# An antibody Fv against a haloarchaeal HalOD1 domain

The target was a HalOD1 output domain-containing protein from Haloarcula, possibly just one domain of it: MTTSSGGSEGFRVGAGESPGDAVLRCVAAEKGCEVLDLAPLQDTIDVHALDQLFEAPGVEALEFSYEGFDVSVEPDRIYLTEQQ

The starting antibody Fv had these variable domains: VH: DVQLQESGPSLVKPSQTLSLTCSVTGDSNPNNLRSWIRKFPGNRLEYMGFVLYLGYTKYNPSLKSRISITRDTSKNQYYLDLNSVTTEDTATYYCANDNFRYWGQGTLVTVSA VL: DIVLTQSPATLSVTPGNSVSLSCRASQSVSNKFHWYQQKSHESPRLLIKYASTLLSGIPSRFSGSGSGTDFTLSINSVETEDFGMYFCQQFKDESGTFGGGTKLEIK

Folding the sequences together gives this model.
């Protein structure tokens, strides 16, 4: 697995914003569409489990594929790398 | 309310596999993070690992060659397997749900010949 | 290897007085740190998460402070139901290490 940081600082997770909502917001912005235009994130990753993961011992980041991006989620930032 | 109950043998012989079940009731989200923790004689606690949806796990490195945590979502159960036990694995074993918010009552497992 | 050292090992207090329990990490764990209570014949109970966030249902006389390596659990005006063991835990790395515990007992 290769990590990608094709951008500078990635996208900031907002105060009070869940990691799942941040992913939706960032992907929609990057694609230039509305969140409702995206495939349900729940079909790719359980949103509750995503939130729980960062409270588990030793978890600093989670990576998955969504809407044509390699998504890397950290506690305060989201990184998107376009696939292909 | 969420309730957890550990079940399994109370006595295991050295070199065998210790196998425990955690049964979860009242959980509104079956994809909650689920973990095992044990308490040795002398009040020392040790985090063992967790399992998440789709079988994703992370284990305490001290146990990673011997431990397996698995789940059966249809039964709302998850399991601990600890291979090649010794008397030093004698402990009270707890399961926990919703990270560490809800704990089972604990079950004492003695490893003895 | 992140080691958590709790002190004192035993703390004797008269109900009504206030106490502070210390936990020191061998390296920074940021705020990835929890406090637990365990009374005789009971399971551990999560009191405080992320060093300072009090869980719902925990009396307000409990509070947590600290970040990095030095953490403190404070109990203002100790009550008789507060006696028991207190454990700290770091969750920065996969070991999820607990401290050795502090026994809070009646003086």
């Amino acid at each position: 697995m290769t990590t990608s940081s094709g951008g500078s600082e990635g996208f900031r997770v907002g105060a009070g914003e869940s990691p799942g909502d941040a992913v939706l917001r960032c992907v929609a912005a990057e694609k230039g569409c509305e969140v409702l235009d995206l495939a349900p994130l729940q079909d790719t990753i359980d949103v509750h489990a995503l939130d729980q993961l960062f409270e588990a011992p030793g978890v600093e980041a989670l990576e998955f594929s969504y809407e044509g991006f390699d998504v890397s989620v950290e506690p305060d930032r989201i990184y998107l790398t376009e696939q292909q | 309310d969420v309730q957890l109950q550990e079940s399994g043998p109370s006595l295991v012989k050295p070199s065998q596999t210790l196998s425990l079940t955690c049964s979860v009731t009242g959980d509104s989200n079956p994809n909650n993070l689920r973990s095992w923790i044990r308490k040795f004689p002398g009040n020392r606690l040790e985090y063992m690992g967790f399992v998440l949806y789709l079988g994703y796990t992370k284990y305490n490195p001290s146990l990673k060659s011997r431990i397996s945590i698995t789940r059966d979502t249809s039964k709302n159960q998850y399991y601990l397997d600890l291979n090649s036990v010794t008397t030093e694995d004698t402990a009270t074993y707890y399961c926990a749900n919703d990270n560490f918010r809800y704990w089972g009552q604990g079950t004492l497992v003695t490893v003895s010949a | 290897d992140i080691v958590l050292t709790q002190s004192p090992a035993t703390l004797s207090v008269t109900p009504g007085n206030s106490v502070s329990l210390s936990c020191r990490a061998s390296q920074s764990v940021s705020n990835k740190f929890h406090w637990y209570q365990q009374k005789s014949h009971e399971s551990p109970r999560l009191l405080i998460k992320y060093a300072s966030t009090l869980l719902s249902g925990i009396p307000s006389r409990f509070s947590g402070s600290g970040s990095g390596t030095d953490f403190t659990l404070s109990i203002n005006s100790v009550e008789t139901e507060d006696f028991g063991m207190y454990f700290c835990q770091q969750f920065k790395d996969e070991s999820g290490t607990f401290g050795g515990g502090t026994k809070l007992e009646i003086k």

The site comprised a target helix around Gln52, a preceding loop containing Asp46, and a following loop containing Pro57. Residues are numbered sequentially along each chain. All structures and binding outcomes described here were computed, and none was measured. Each step was compared with the parent sequence, the best design up to that point.

## CDR-H3 and its neighbours

Step 1 combined heavy-chain N99H with light-chain Y50H and K92A. Asn99 and Tyr50 had rested against target Glu55, Asn99 also hydrogen bonding to its backbone, while Lys92 only grazed target Gly58. The predicted effect was negative, and the starting design remained the parent. No reliable binding geometry emerged, and the loss could not be assigned to any one mutation.

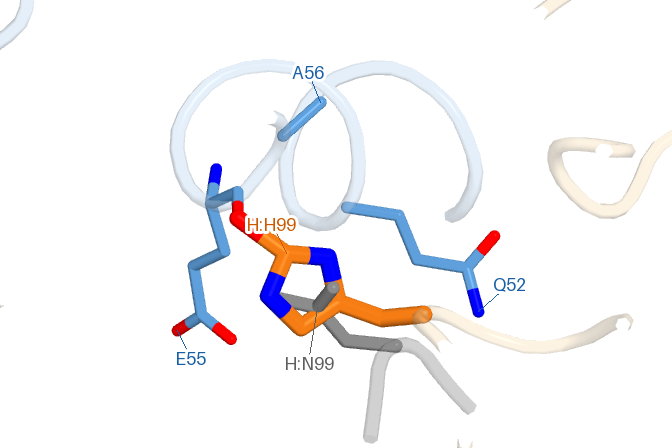
Heavy-chain N99H beside target Gln52, Glu55 and Ala56, with the old side chain gray, the new one orange and target residues blue. These views use one predicted model apiece and draw its polar contacts as dashes; the description keeps to bonds found in a majority of the models.

Step 2 made heavy-chain F100W alone, enlarging a ring that lay against target Pro57. Predicted affinity fell, and the complex could not be modelled with confidence. Aromatic rings stack well on proline, but this space may have been too tight for an indole.

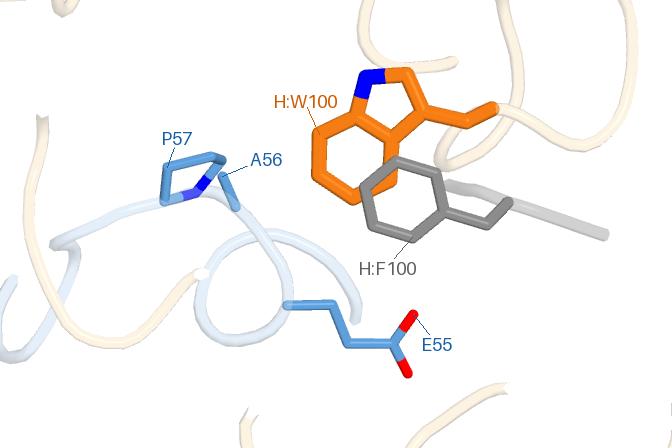
Heavy-chain F100W with target Glu55, Ala56 and Pro57.

Step 3 introduced heavy-chain L52R, Y53I and D98T. Leu52 had covered target Ala49 and Leu53. Tyr53 had touched target Ile45, Asp46 and Ala49 and bonded to the Asp46 backbone, and Asp98 had hydrogen bonded to target Gln52. The set was predicted to be severely damaging, and its placement was uncertain. Arginine's charge probably suited the nonpolar helix face poorly, although lost hydrogen bonds could also have contributed.

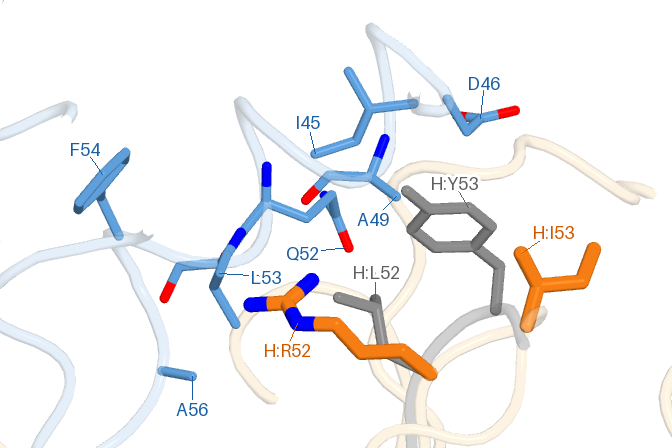
Heavy-chain L52R and Y53I, overlaid on the parent's pose, near target Asp46, Ala49 and Leu53.

## CDR-L3 and the residues around target Pro57

In step 4, light-chain K92T replaced the lysine that skimmed target Gly58. The mutation was predicted to be tolerated but no improvement, so the parent was kept. Threonine stayed equally peripheral. Small gains around target Gln52 and Leu53 came with losses at Ile45 and the Glu55 backbone, and the lysine appeared dispensable.

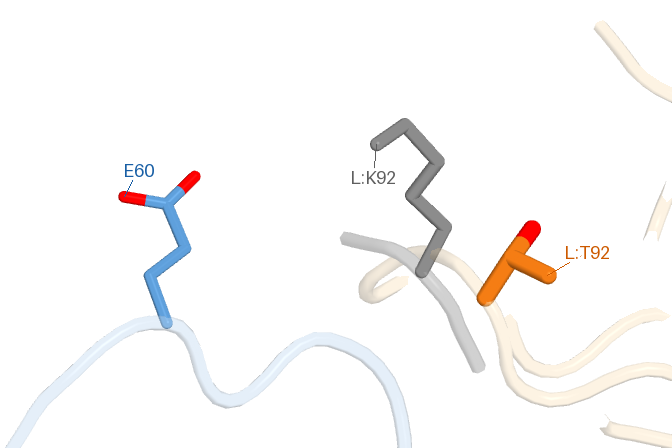
Light-chain K92T near target Glu60.

Step 5 joined heavy-chain N99K to light-chain F91K and G96I. Asn99 had contacted target Glu55. Phe91 had spanned target Glu55, Ala56 and Pro57, with its backbone bonded to that of Gly58, and Gly96 had just reached Pro57. Predicted affinity fell sharply, with no dependable model of the complex. Lysines might seem natural partners for Glu55, but any attraction was presumably outweighed by crowding or by burying charge.

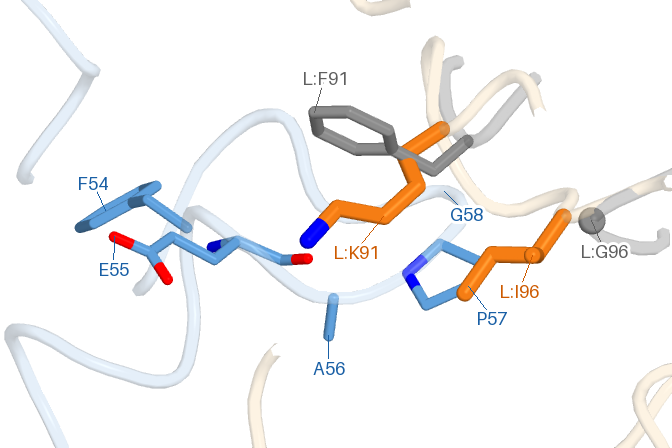
Light-chain F91K and G96I, overlaid on the parent's pose, along target Glu55 to Gly58.

Step 6 made heavy-chain L33G, F50I and F100Y. Leu33 had touched target Gln52 and Ala56 and bonded to Gln52 through its backbone. Phe50 had covered target Leu53, Ala56 and Val59, and Phe100 had met Pro57. The predicted effect was strongly negative, and the binding mode was left unresolved. Shrinking two hydrophobic side chains may have hollowed out the interface, though the added hydroxyl could have shared the blame.

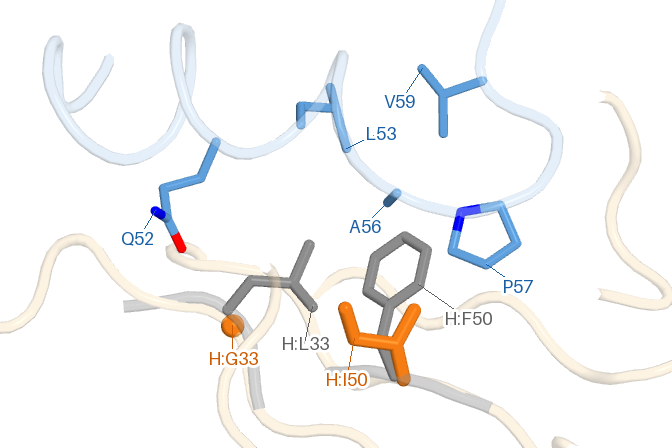
Heavy-chain F50I and L33G, overlaid on the parent's pose, facing target Gln52, Leu53, Ala56 and Val59.

Step 7 paired heavy-chain N99H, at the contact with target Glu55, with light-chain E94Y and G96V. Glu94 had brushed target Pro57 and Gly58, and Gly96 had brushed Pro57. Together they were predicted to be highly damaging, and no trustworthy arrangement was found. All three side chains grew, so crowding was a plausible cause.

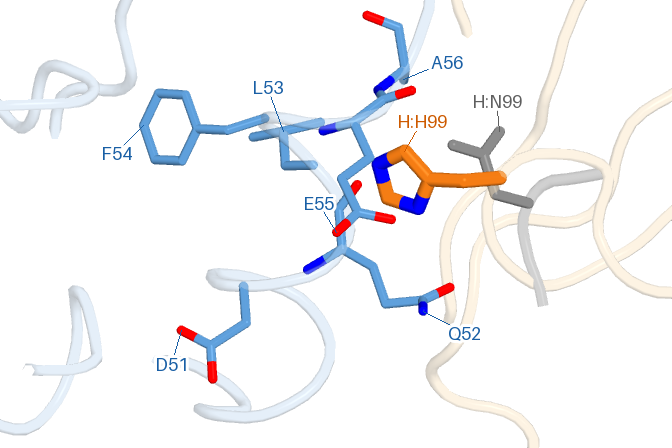
Heavy-chain N99H, overlaid on the parent's pose, beside target Gln52, Glu55 and Ala56.

## CDR-H1 and the edges of the site

Step 8 combined heavy-chain N32S and Y53F with light-chain K32R. Asn32 had hydrogen bonded to target His48, Tyr53 had bonded to the target Asp46 backbone, and Lys32 had scarcely reached target Phe54. Predicted affinity was essentially unchanged, and the parent stood. Ser32 and Phe53 gave up those hydrogen bonds, although the ring still lay on Asp46. Arg32 bonded to the target backbone at Phe54, Ala56 and Val59, and light-chain Lys92 formed a salt bridge with target Glu60. Gains and losses may have cancelled.

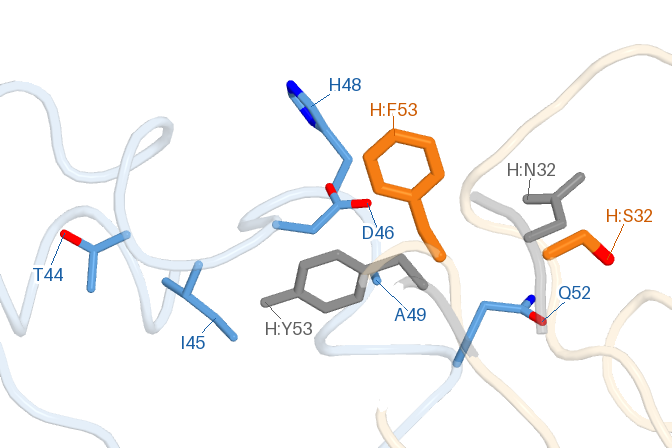
Heavy-chain Y53F and N32S near target Asp46, His48, Ala49 and Gln52.

Step 9 returned to the lysine at the fringe of target Gly58 with light-chain K92Q. The predicted effect was neutral, and the mutation was not retained. Glutamine made just as little contact. Heavy-chain Leu54 reached target Ile45, while heavy-chain Asn99 lost its bond to the Glu55 backbone. As with threonine, position 92 seemed to contribute little.

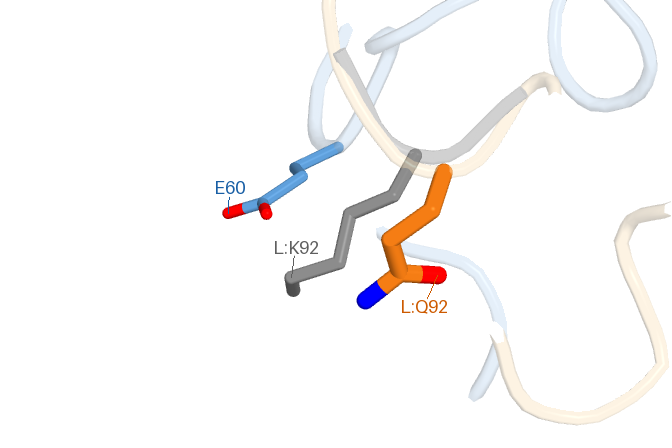
Light-chain K92Q near target Glu60.

Step 10 made heavy-chain N29R and N31T with light-chain F91Q. The asparagines had hydrogen bonded to target His48 and Asp46, respectively, and Phe91 had lain along target Glu55 to Pro57. This combination was predicted to be damaging and gave no convincing complex. Because both ends of the site were altered, the cause remained ambiguous.

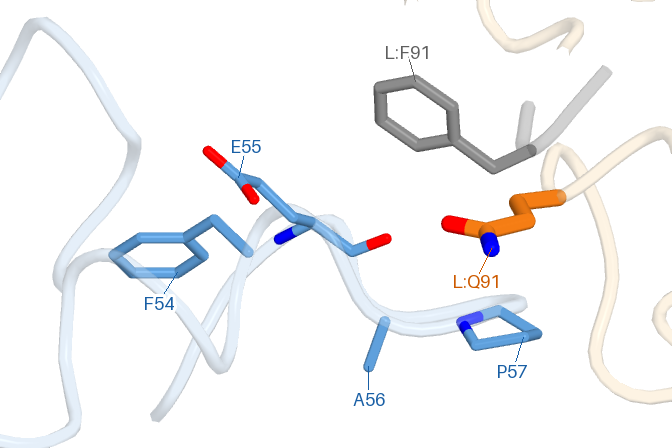
Light-chain F91Q against target Phe54 to Pro57.

Step 11 made only heavy-chain N31M, replacing the amide that touched and hydrogen bonded to target Asp46. Predicted affinity fell, and the Fv could not be placed reliably. Methionine's side chain cannot donate a hydrogen bond, so the acidic residue probably lost a useful partner.

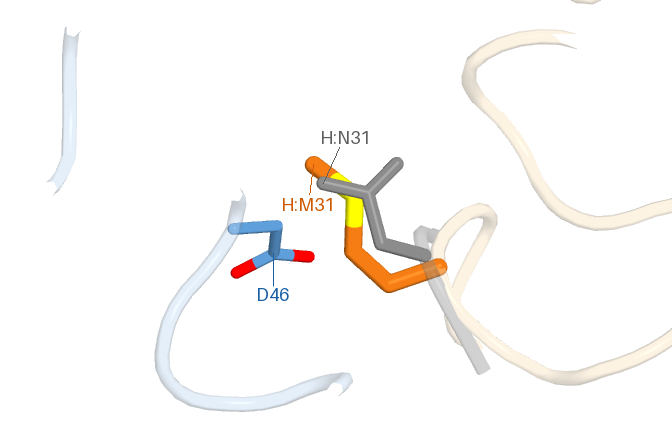
Heavy-chain N31M beside target Asp46.

## Light-chain position 96 and CDR-H2

Step 12 was the single mutation light-chain G96L, at the glycine lightly touching target Pro57. The predicted effect was strongly negative, with no well-defined binding geometry. Glycine may have left room for the proline or allowed a necessary bend in CDR-L3. Either would fit the large predicted losses with isoleucine and valine in steps 5 and 7. Sparse contact did not mean that a position was free to change.

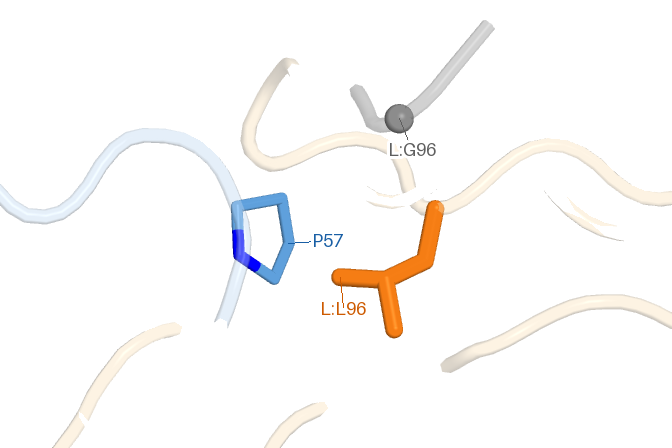
Light-chain G96L next to target Pro57.

Step 13 combined heavy-chain F50N and Y53L with light-chain G96V. Phe50 had covered target Leu53, Ala56 and Val59, Tyr53 had lain over target Ile45, Asp46 and Ala49, and Gly96 had bordered Pro57. Predicted affinity dropped steeply, and the model was again unreliable. Filling position 96 might have been sufficient, which left the cost of losing the two rings unknown.

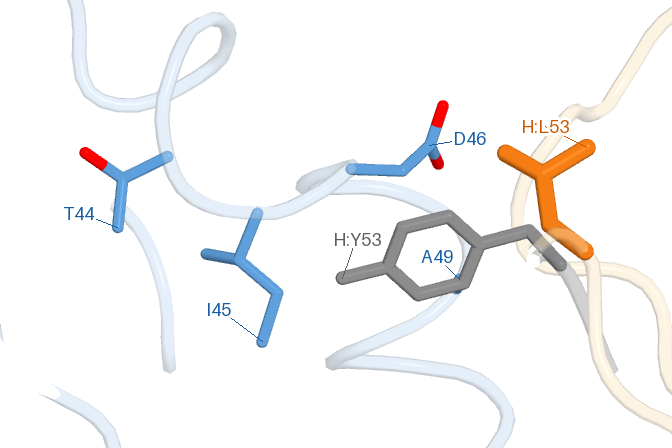
Heavy-chain Y53L, overlaid on the parent's pose, near target Ile45, Asp46 and Ala49.

Step 14 made heavy-chain L52F, changing the leucine that rested on target Ala49 and Leu53. Predicted affinity rose substantially, and this variant became the parent sequence. Phe52 kept both contacts and extended to target Leu62 on a nearby strand. The larger ring probably covered this hydrophobic patch more completely, without the charge that arginine had brought in step 3. Heavy-chain Asn29 and Asn32 also moved their hydrogen bonds from target His48 to Asp46 and Gln52, respectively. Heavy-chain Leu33 reached target Leu53, while heavy-chain Lys58 left Val59.

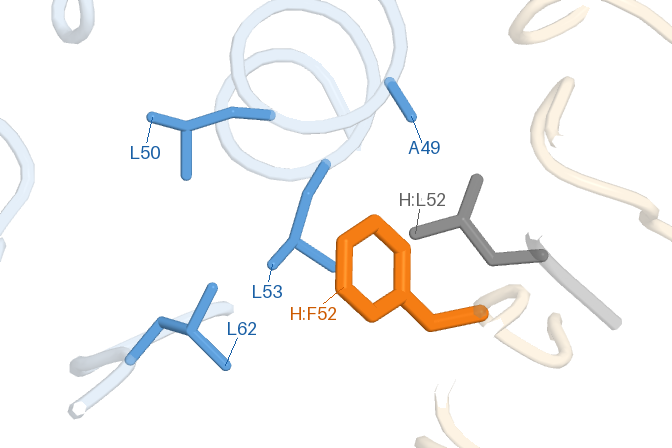
Heavy-chain L52F among target Ala49, Leu50, Leu53 and Leu62.

## Around target Gln52 and Glu55

Step 15 added heavy-chain N32S and N99G and light-chain F91G to the new parent. Asn32 had bonded to target Gln52, Asn99 had touched Gln52 and bonded to the Glu55 backbone, and Phe91 had covered target Glu55 to Pro57. The set was predicted to be tolerated, with no net gain, and was not carried forward. Ser32 and Gly99 hardly reached Gln52, but Gly91 preserved the backbone bond to target Gly58. Light-chain His34 and Lys49 lost contacts with Glu55, which gained a salt bridge to heavy-chain Arg101, perhaps in compensation. The Phe91 ring was thus not essential in this setting.

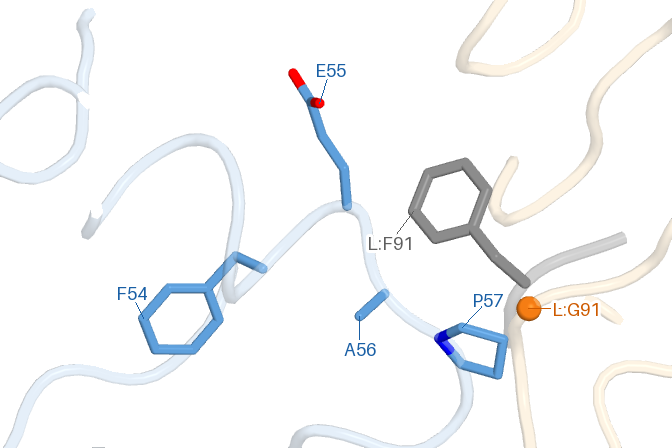
Light-chain F91G along target Phe54 to Pro57.

Step 16 made heavy-chain N32D, D98N and N99G. Asn32 and Asp98 had both hydrogen bonded to target Gln52, and Asn99 had contacted Gln52 and Glu55. The combination was predicted to be advantageous and became the parent. Asp32 and Asn98 kept the bonds to Gln52, while Gly99 made only slight contact. Heavy-chain Phe100 gained target Ala56, and heavy-chain Tyr56 shifted from target Leu53 to Leu62. Relocating the negative charge or freeing space in CDR-H3 may have helped, but none of these mutations was tested alone.

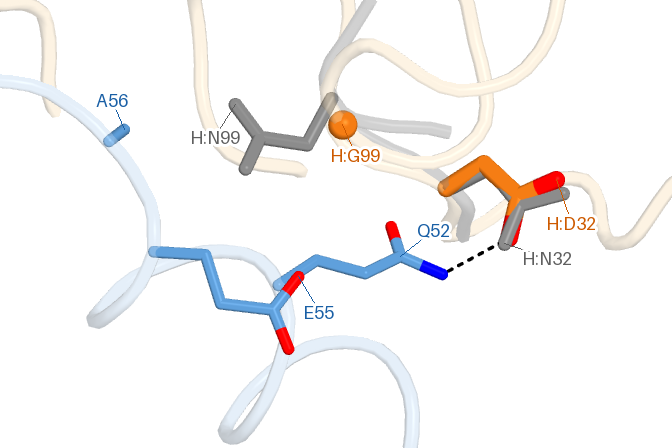
Heavy-chain N99G and N32D near target Gln52, Glu55 and Ala56.

## The interface as a whole

The best design carried heavy-chain N32D, L52F, D98N and N99G with an unchanged light chain. Its interface was modelled confidently, and its predicted affinity was far above that of the starting Fv.

Final sequence: VH: DVQLQESGPSLVKPSQTLSLTCSVTGDSNPNDLRSWIRKFPGNRLEYMGFVFYLGYTKYNPSLKSRISITRDTSKNQYYLDLNSVTTEDTATYYCANNGFRYWGQGTLVTVSA VL: DIVLTQSPATLSVTPGNSVSLSCRASQSVSNKFHWYQQKSHESPRLLIKYASTLLSGIPSRFSGSGSGTDFTLSINSVETEDFGMYFCQQFKDESGTFGGGTKLEIK

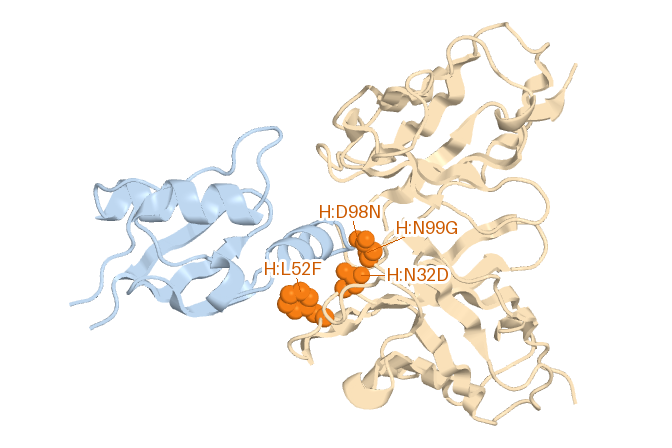
The final complex, with the target pale blue, the binder pale orange and side chains that differ from the start shown as orange spheres.

The predictions favored nonpolar coverage of target Ala49, Leu53, Ala56, Val59 and Leu62. Phenylalanine at heavy-chain 52 gave the clearest gain, supported by heavy-chain Leu33, Phe50, Tyr53 and Tyr56. Target Pro57 was best served by a close fit, with phenylalanine at heavy-chain 100 and glycine at light-chain 96.

Around this core, the models favored hydrogen-bonding side chains: heavy-chain Asn29 and Asn31 for target Asp46, and heavy-chain Asp32 and Asn98 for target Gln52. Heavy-chain Arg101 and light-chain Lys49 paired with target Glu55, and light-chain Lys32 with target Asp76. Light-chain 91 and 93 held target Gly58 through their backbones, while light-chain 92 accepted either polar replacement tried.

The predictions argued most directly against bulk at light-chain 96, tryptophan at heavy-chain 100 and methionine in place of heavy-chain Asn31. More tentatively, since the evidence came from combined mutations, they disfavored charging or shrinking the heavy-chain residues over the hydrophobic patch, and enlarging heavy-chain 99.